The surface this nanobody covered on bacterial large ribosomal subunit protein uL29 was almost entirely helical, mixing leucines, isoleucines and alanines with charged and polar side chains. All structures and binding effects described here were computed, and none has been tested in an experiment.

The target: MKATELTELSQEELAQKLEDLRQELFNLKFQHSTGQLENPMRVKQTKKDIARVLTFINQRQAQAL

The starting nanobody: QVQLQESGGGLVQPGGSLRLSCAASGFTFSDALMSWVRQAPGEGREWVSGILIEFDVTDYADSVKGRFTIARDNVKNTLYLLMDSLKSDDTAVYYCAKIIIYPPGPRGGITLSWGQGTQVTVSS

Co-folded model of the target and the binder:
Amino acid sequence: MKATELTELSQEELAQKLEDLRQELFNLKFQHSTGQLENPMRVKQTKKDIARVLTFINQRQAQAL
Amino acid sequence: QVQLQESGGGLVQPGGSLRLSCAASGFTFSDALMSWVRQAPGEGREWVSGILIEFDVTDYADSVKGRFTIARDNVKNTLYLLMDSLKSDDTAVYYCAKIIIYPPGPRGGITLSWGQGTQVTVSS
């Protein structure tokens, strides 16, 4: 996920993206714990995407004040 | 009711270190989205660092990356900011914030609850 893709999202869309990624990460971590995850790097990739979305959310909230 | 109380600020020399604390109550801490924000005299507020506690996912503003570490203690419901290699530009009031996400709708979106802040002064 590229940062430029996030610049066009509203705060509501960013919040929805975050919730989708949280659910995805929960599912991936469950699959990893049961030995069913074929590509463990998906956990790391999803965490990176979450971090990117969180940064956009935080920066916009600080500026909106 | 969200309650946030920052502490640990003070006067420190350039190159020094401080640990800020934020005692939190009134919400489920272990899955919260929280951040540190700072405001220098005469300036707007600047985001410093954030964490999604549930998964320990963190990020930092470029201005502090490599020098500051966000951390938490789920037993004490406390958020930390470990500040190393402090510079005069880091002088500010530091606020702990809880990010609140509402479901989609007319009032959907994101808001913040803030603490009262703790002063950090970096001066030779």

Each step made a few swaps in the template, meaning the best design so far. Swapped residues always belong to the binder.

The first step put arginine in place of Leu52, a CDR2 residue resting against target Arg22, and serine in place of Gly105, which grazed target Glu12 from CDR3. With these swaps, the nanobody ended up a far weaker predicted binder. No reliable pose emerged, but a positive charge beside Arg22 may have been repelled.

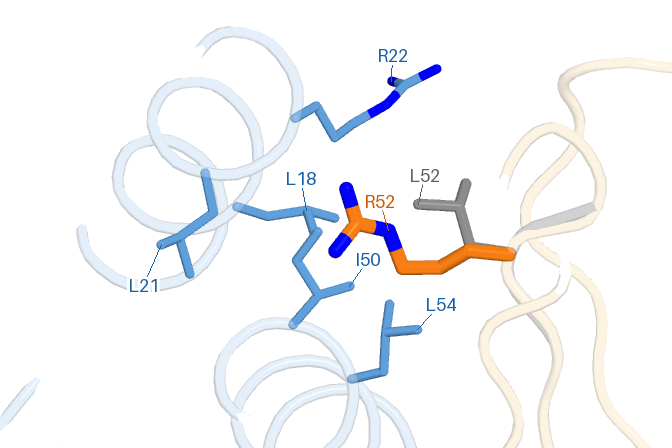
Arginine (orange) in place of Leu52 (gray), overlaid on the template's pose, with target residues including Arg22 and Leu54 in blue. Only one of the repeated predictions is pictured each time, with dashes for its possible hydrogen bonds; the text follows the consensus of the predictions, so the two can differ.

Next came tyrosine in place of both Gly50 in CDR2 and Gly105, which lightly touched target Asn58 and Glu12, respectively. The binder bearing them underperformed the template in the predictions. Its placement was uncertain, and perhaps one or both rings lacked room.

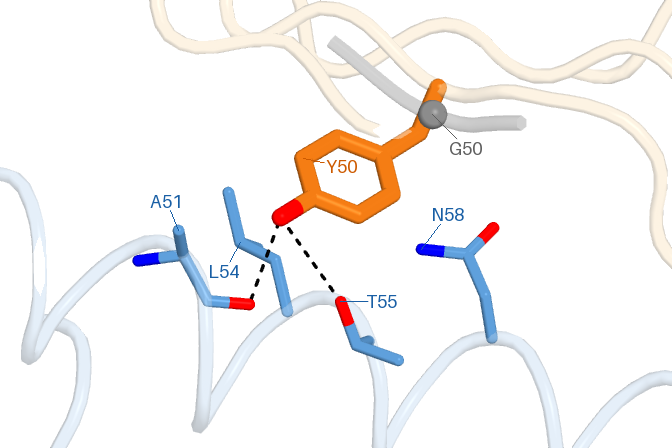
Tyrosine in place of Gly50, near target Leu54, Thr55 and Asn58.

In CDR1, glycine went in place of Asp31, which skimmed target Arg22, and aspartate in place of Leu33, which leaned on target Leu54. Threonine also replaced Ile110, a CDR3 residue nestled against target Gln11, Ala15, Ile57 and Gln61, with a backbone hydrogen bond to that last glutamine. This sequence was predicted to bind far more loosely. It had no dependable pose, possibly because two hydrophobic contact points had turned polar at once.

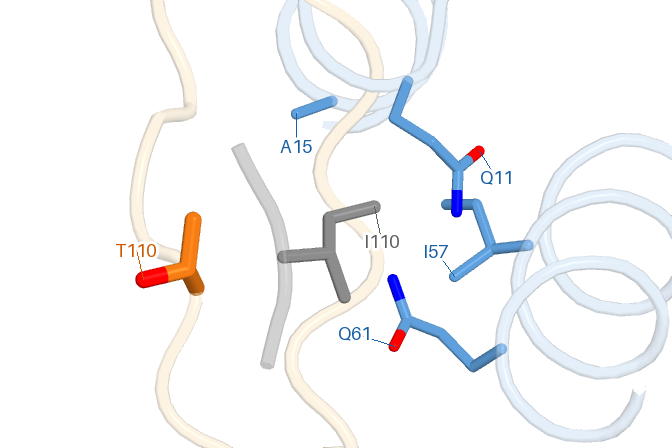
Threonine in place of Ile110, overlaid on the template's pose beside target Gln11, Ala15, Ile57 and Gln61.

Isoleucine in place of Val57, which met target Lys47, Ile50 and Ala51 from CDR2, came with phenylalanine in place of Pro103, a CDR3 residue without a steady partner. The variant was expected to bind more avidly, and it became the template. Ile57 kept the same neighbors, while Phe103 reached target Ala15, Gln16 and Glu19. Either larger side chain could have helped by burying more surface.

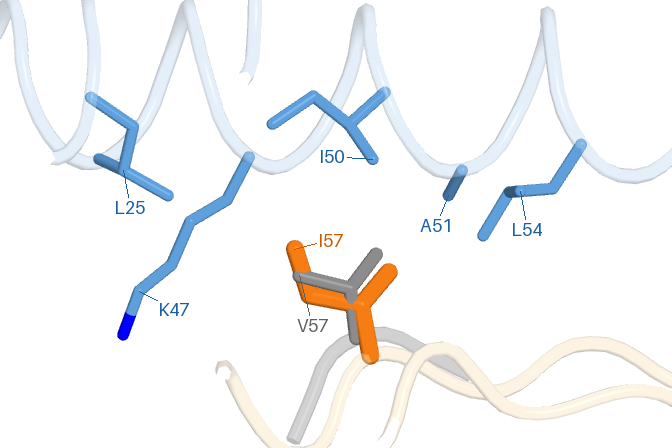
Isoleucine in place of Val57, beside target Lys47, Ile50 and Ala51.

Within CDR3, asparagine went in place of Arg107, leucine in place of Gly108 and serine in place of Ile110. Arg107 had no lasting contact, Gly108 brushed target Glu12, and Ile110 lay against target Gln11, Ala15 and Gln61. The combination was predicted to be highly detrimental. Asn107 and Ser110 held no steady contacts, and Leu108 only grazed target Gln11 and Gln61. Losing the isoleucine's packing probably outweighed a new hydrogen bond from binder Arg45 to the backbone of target Leu65.

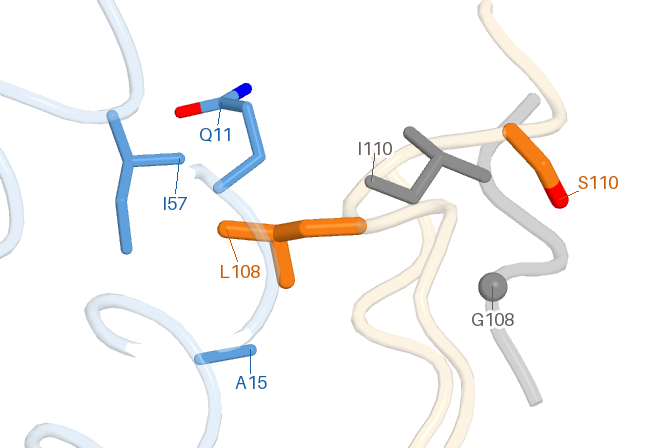
Serine in place of Ile110 and leucine in place of Gly108, with the template overlaid on the new pose near target Gln11, Ala15 and Ile57.

Glycine in place of Ser35, a CDR1 residue hydrogen-bonded to target Asn58, was paired with glutamate in place of the unengaged Arg107. The nanobody came out a weaker predicted binder. Neither new residue held on to the target, making the lost hydrogen bond a plausible cause, though the charge reversal may also have mattered.

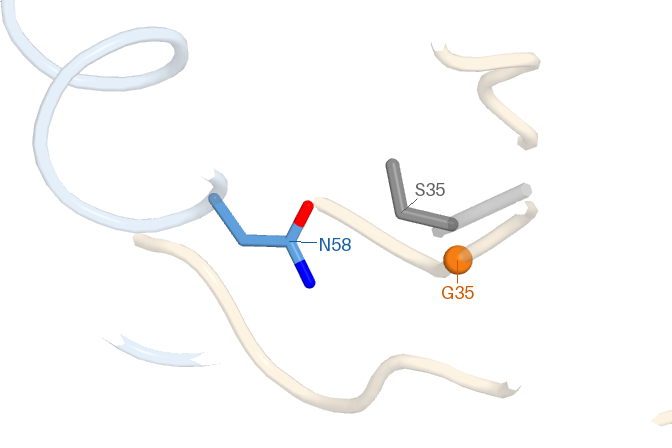
Glycine in place of Ser35, next to target Asn58.

Another step put tryptophan in place of Glu54, CDR2's salt-bridge partner for target Arg22, and arginine in place of Gly108, at the edge of target Glu12. In the modeling, this binder fell short of the template. Neither newcomer found a steady contact, so a charge pair was apparently given up for nothing in return.

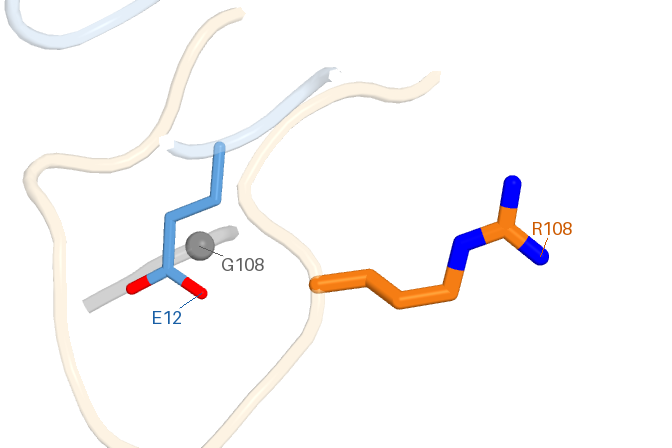
Arginine in place of Gly108, shown with target Glu12.

Aspartate in place of Leu33 returned, now with threonine in place of Leu112 in CDR3. These leucines had rested on target Leu54 and Leu65, respectively. The sequence was computed to bind much more loosely, with no trustworthy pose. Burying a charge against a leucine is costly, which made Asp33 the likelier cause.

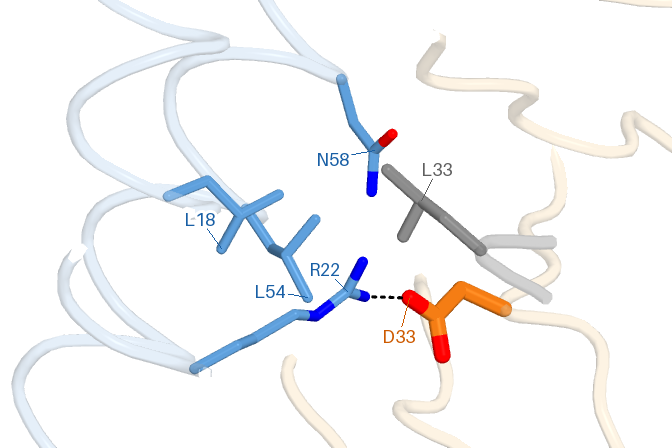
Aspartate in place of Leu33, among target Leu18, Arg22, Leu54 and Asn58.

Glycine then went in place of Leu52, the neighbor of target Arg22, and leucine in place of Arg107, which had no regular partner. The variant was expected to bind far less avidly than the template. It could not be placed reliably, but glycine would have left no side chain to meet Arg22 and may have loosened CDR2.

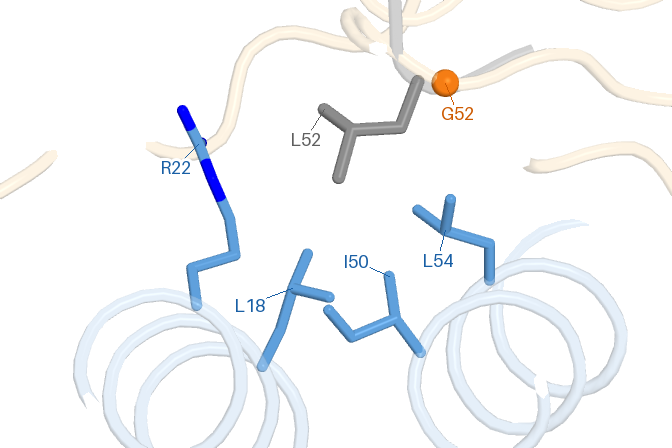
Glycine in place of Leu52, near target Leu18, Arg22, Ile50 and Leu54.

Alanine in place of Gly108, which skimmed target Glu12, accompanied threonine in place of Leu112, which lay on target Leu65. The pair was predicted to be beneficial and was carried forward. Ala108 settled against target Ala15 and Gln16, Thr112 hydrogen-bonded to target Gln61, and binder Val37 reached target Ala62. These gains seemingly outweighed binder Phe103 losing Ala15 and Gln16, and binder Ile110 losing Ala15. The threonine's presence here also pointed to Asp33 as the problem in their earlier pairing.

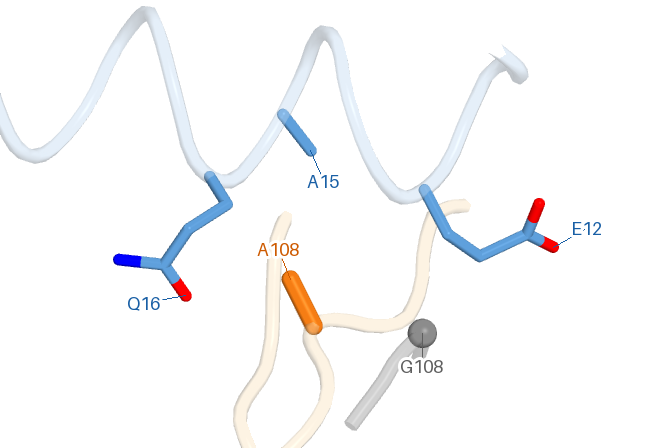
Alanine in place of Gly108, beside target Glu12, Ala15 and Gln16.

The next swaps were lysine in place of Glu54, asparagine in place of Pro106 and histidine in place of Ile110. Glu54 had paired with target Arg22, Pro106 in CDR3 had no stable contact, and Ile110 had touched target Gln11 and Gln61. The result was a far weaker predicted binder with no clear pose. Lysine may have turned attraction to Arg22 into repulsion, while histidine may have been a poor substitute for the aliphatic isoleucine.

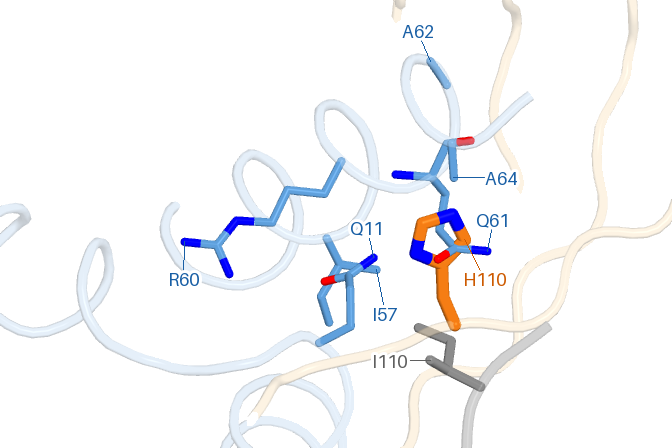
Histidine in place of Ile110, overlaid on the template's pose near target Gln11, Ile57 and Gln61.

Phenylalanine went in place of Leu33, aspartate in place of Phe55 and isoleucine in place of Thr111. Leu33 had met target Leu54, Phe55 in CDR2 had spread across target Arg22, Leu25, Phe26 and Lys29, and Thr111 in CDR3 had grazed target Gln61. This binder greatly underperformed the template in the predictions. Yet Phe33 touched target Leu54, Thr55 and Asn58, Asp55 formed a salt bridge with target Lys47, and binder Ile110 regained target Ala15. The new contacts probably could not make up for the ring lost at position 55.

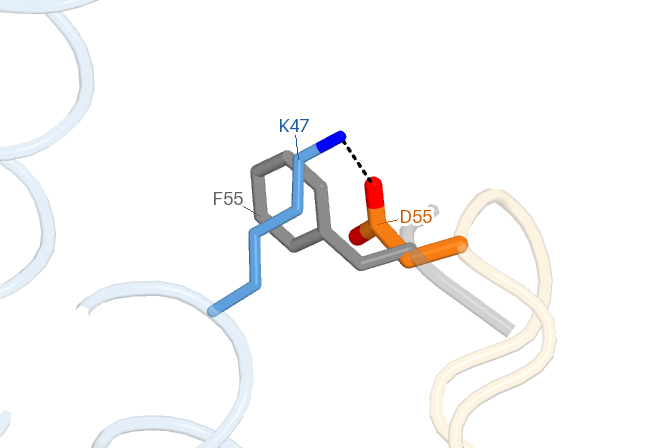
Aspartate in place of Phe55, with the template overlaid on the new pose beside target Lys47.

Glycine in place of Asp31, tryptophan in place of Glu54 and serine in place of Ile110 were then combined. Asp31 had brushed target Arg22, Glu54 had paired with it, and Ile110 had leaned on target Gln11 and Gln61. The sequence was modeled as binding far more loosely. No convincing pose remained to inspect, but removing both a salt bridge and a hydrophobic contact was a plausible explanation.

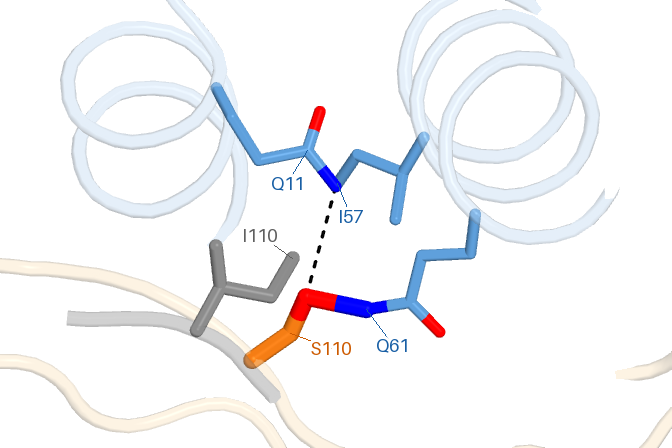
Serine in place of Ile110, with target Gln11, Ile57 and Gln61.

In CDR3, leucine in place of Ile99 came with alanine in place of Ile110. Both isoleucines had contacted target Gln61, and Ile110 also met target Gln11. The variant was expected to bind much less avidly. Leu99 shifted to target Ile57, while Ala110 scarcely reached target Ala15. Being nonpolar was apparently not enough at position 110 without bulk, although Leu99 may have shared the blame.

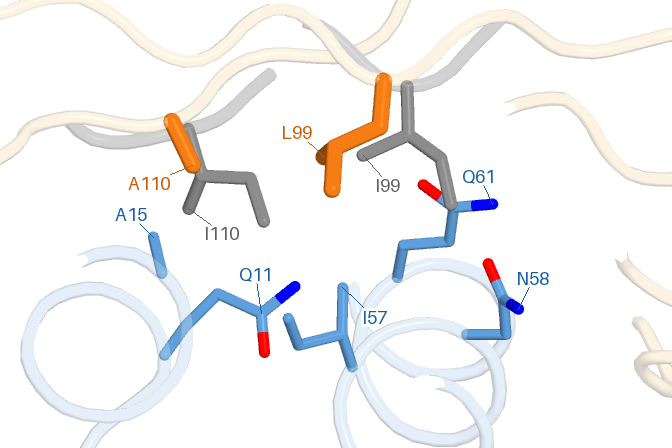
Leucine in place of Ile99 and alanine in place of Ile110, near target Ala15, Ile57 and Gln61.

Asparagine went in place of Ser35, by now only brushing target Asn58, and serine in place of Phe55, which covered target Arg22, Leu25, Phe26 and Lys29. Proline also replaced Asp59, a CDR2 residue hydrogen-bonded to target Thr55. Together they were predicted to be strongly detrimental. Asn35 hydrogen-bonded to Asn58, Pro59 met target Leu54 and binder Ile110 recovered target Ala15, but Ser55 merely skimmed Leu25. The missing ring and the lost bond to Thr55 likely counted for more.

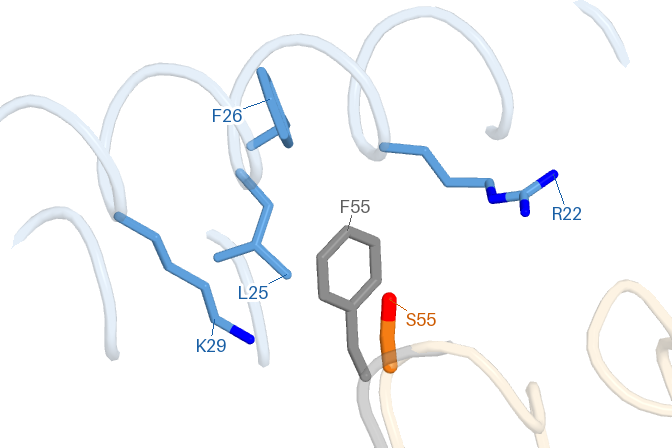
Serine in place of Phe55, facing target Arg22, Leu25, Phe26 and Lys29.

Alanine was put in place of both Glu54, the partner of target Arg22, and Thr111, in glancing contact with target Gln61. The nanobody ended up a weaker predicted binder. Ala111 still grazed Gln61 and binder Ile110 regained target Ala15, but the salt bridge vanished and binder Phe55 slipped off target Phe26. That again suggested a role for the acid at position 54.

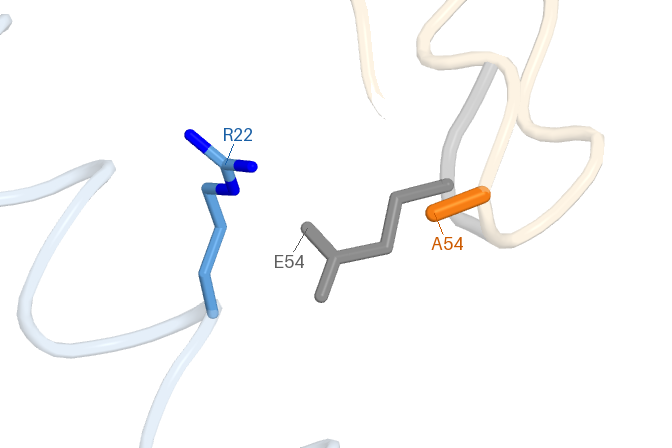
Alanine in place of Glu54, shown with target Arg22.

Aspartate in place of Leu52, which rested against target Arg22, was joined by arginine in place of Gly109 and alanine in place of Thr111, CDR3 residues that grazed target Glu12 and Gln61, respectively. The binder bearing these swaps outperformed the template in the predictions and replaced it. Asp52 formed a salt bridge with Arg22, and Arg109 formed one with Glu12. Ala111 stayed peripheral, and binder Ile110 recovered target Ala15. Matching the target's charges probably helped, though no swap was tested alone.

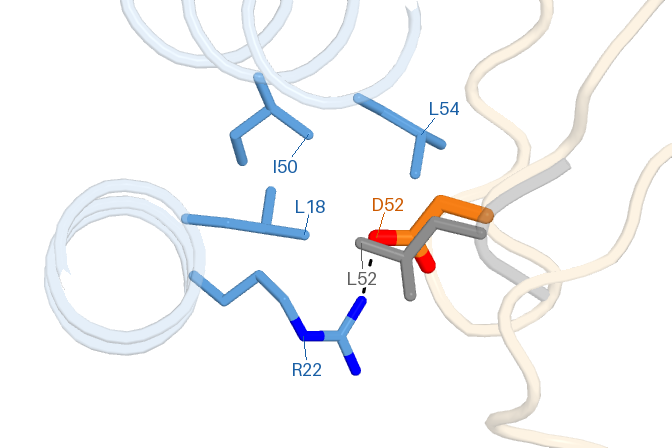
Aspartate in place of Leu52, near target Leu18, Arg22, Ile50 and Leu54.

That design was the best overall, with a confidently modeled interface and far better predicted binding than the start. It carried Asp52, Ile57, Phe103, Ala108, Arg109, Ala111 and Thr112.

Its sequence: QVQLQESGGGLVQPGGSLRLSCAASGFTFSDALMSWVRQAPGEGREWVSGIDIEFDITDYADSVKGRFTIARDNVKNTLYLLMDSLKSDDTAVYYCAKIIIYFPGPRARIATSWGQGTQVTVSS

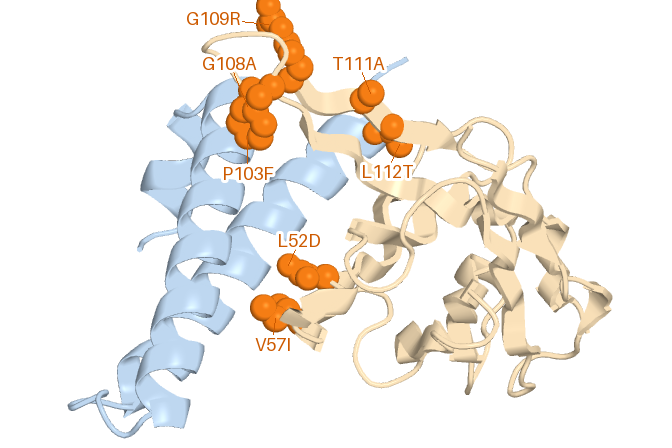
The final complex, with the target pale blue, the binder pale orange and side chains changed from the start as orange spheres.

The predictions favored hydrophobic packing supported by complementary charges. On the binder, that meant an aromatic ring at 55 for the patch around target Leu25, isoleucine at 110 against target Gln11, Ala15, Ile57 and Gln61, leucine at 33 on target Leu54, and a branched aliphatic residue at 57 by target Ile50. Framework Trp47, never varied, covered target Thr55, Asn58 and Gln59. Acids at binder positions 52 and 54 suited target Arg22, arginines at 107 and 109 paired with target Glu12, and binder Asp59 and Thr112 supplied hydrogen bonds.

Because swaps always came in groups, the warnings are inferences too. The predictions disfavored designs with small or polar residues at 55 or 110, aspartate at 33, arginine or glycine at 52, or no acid at 54.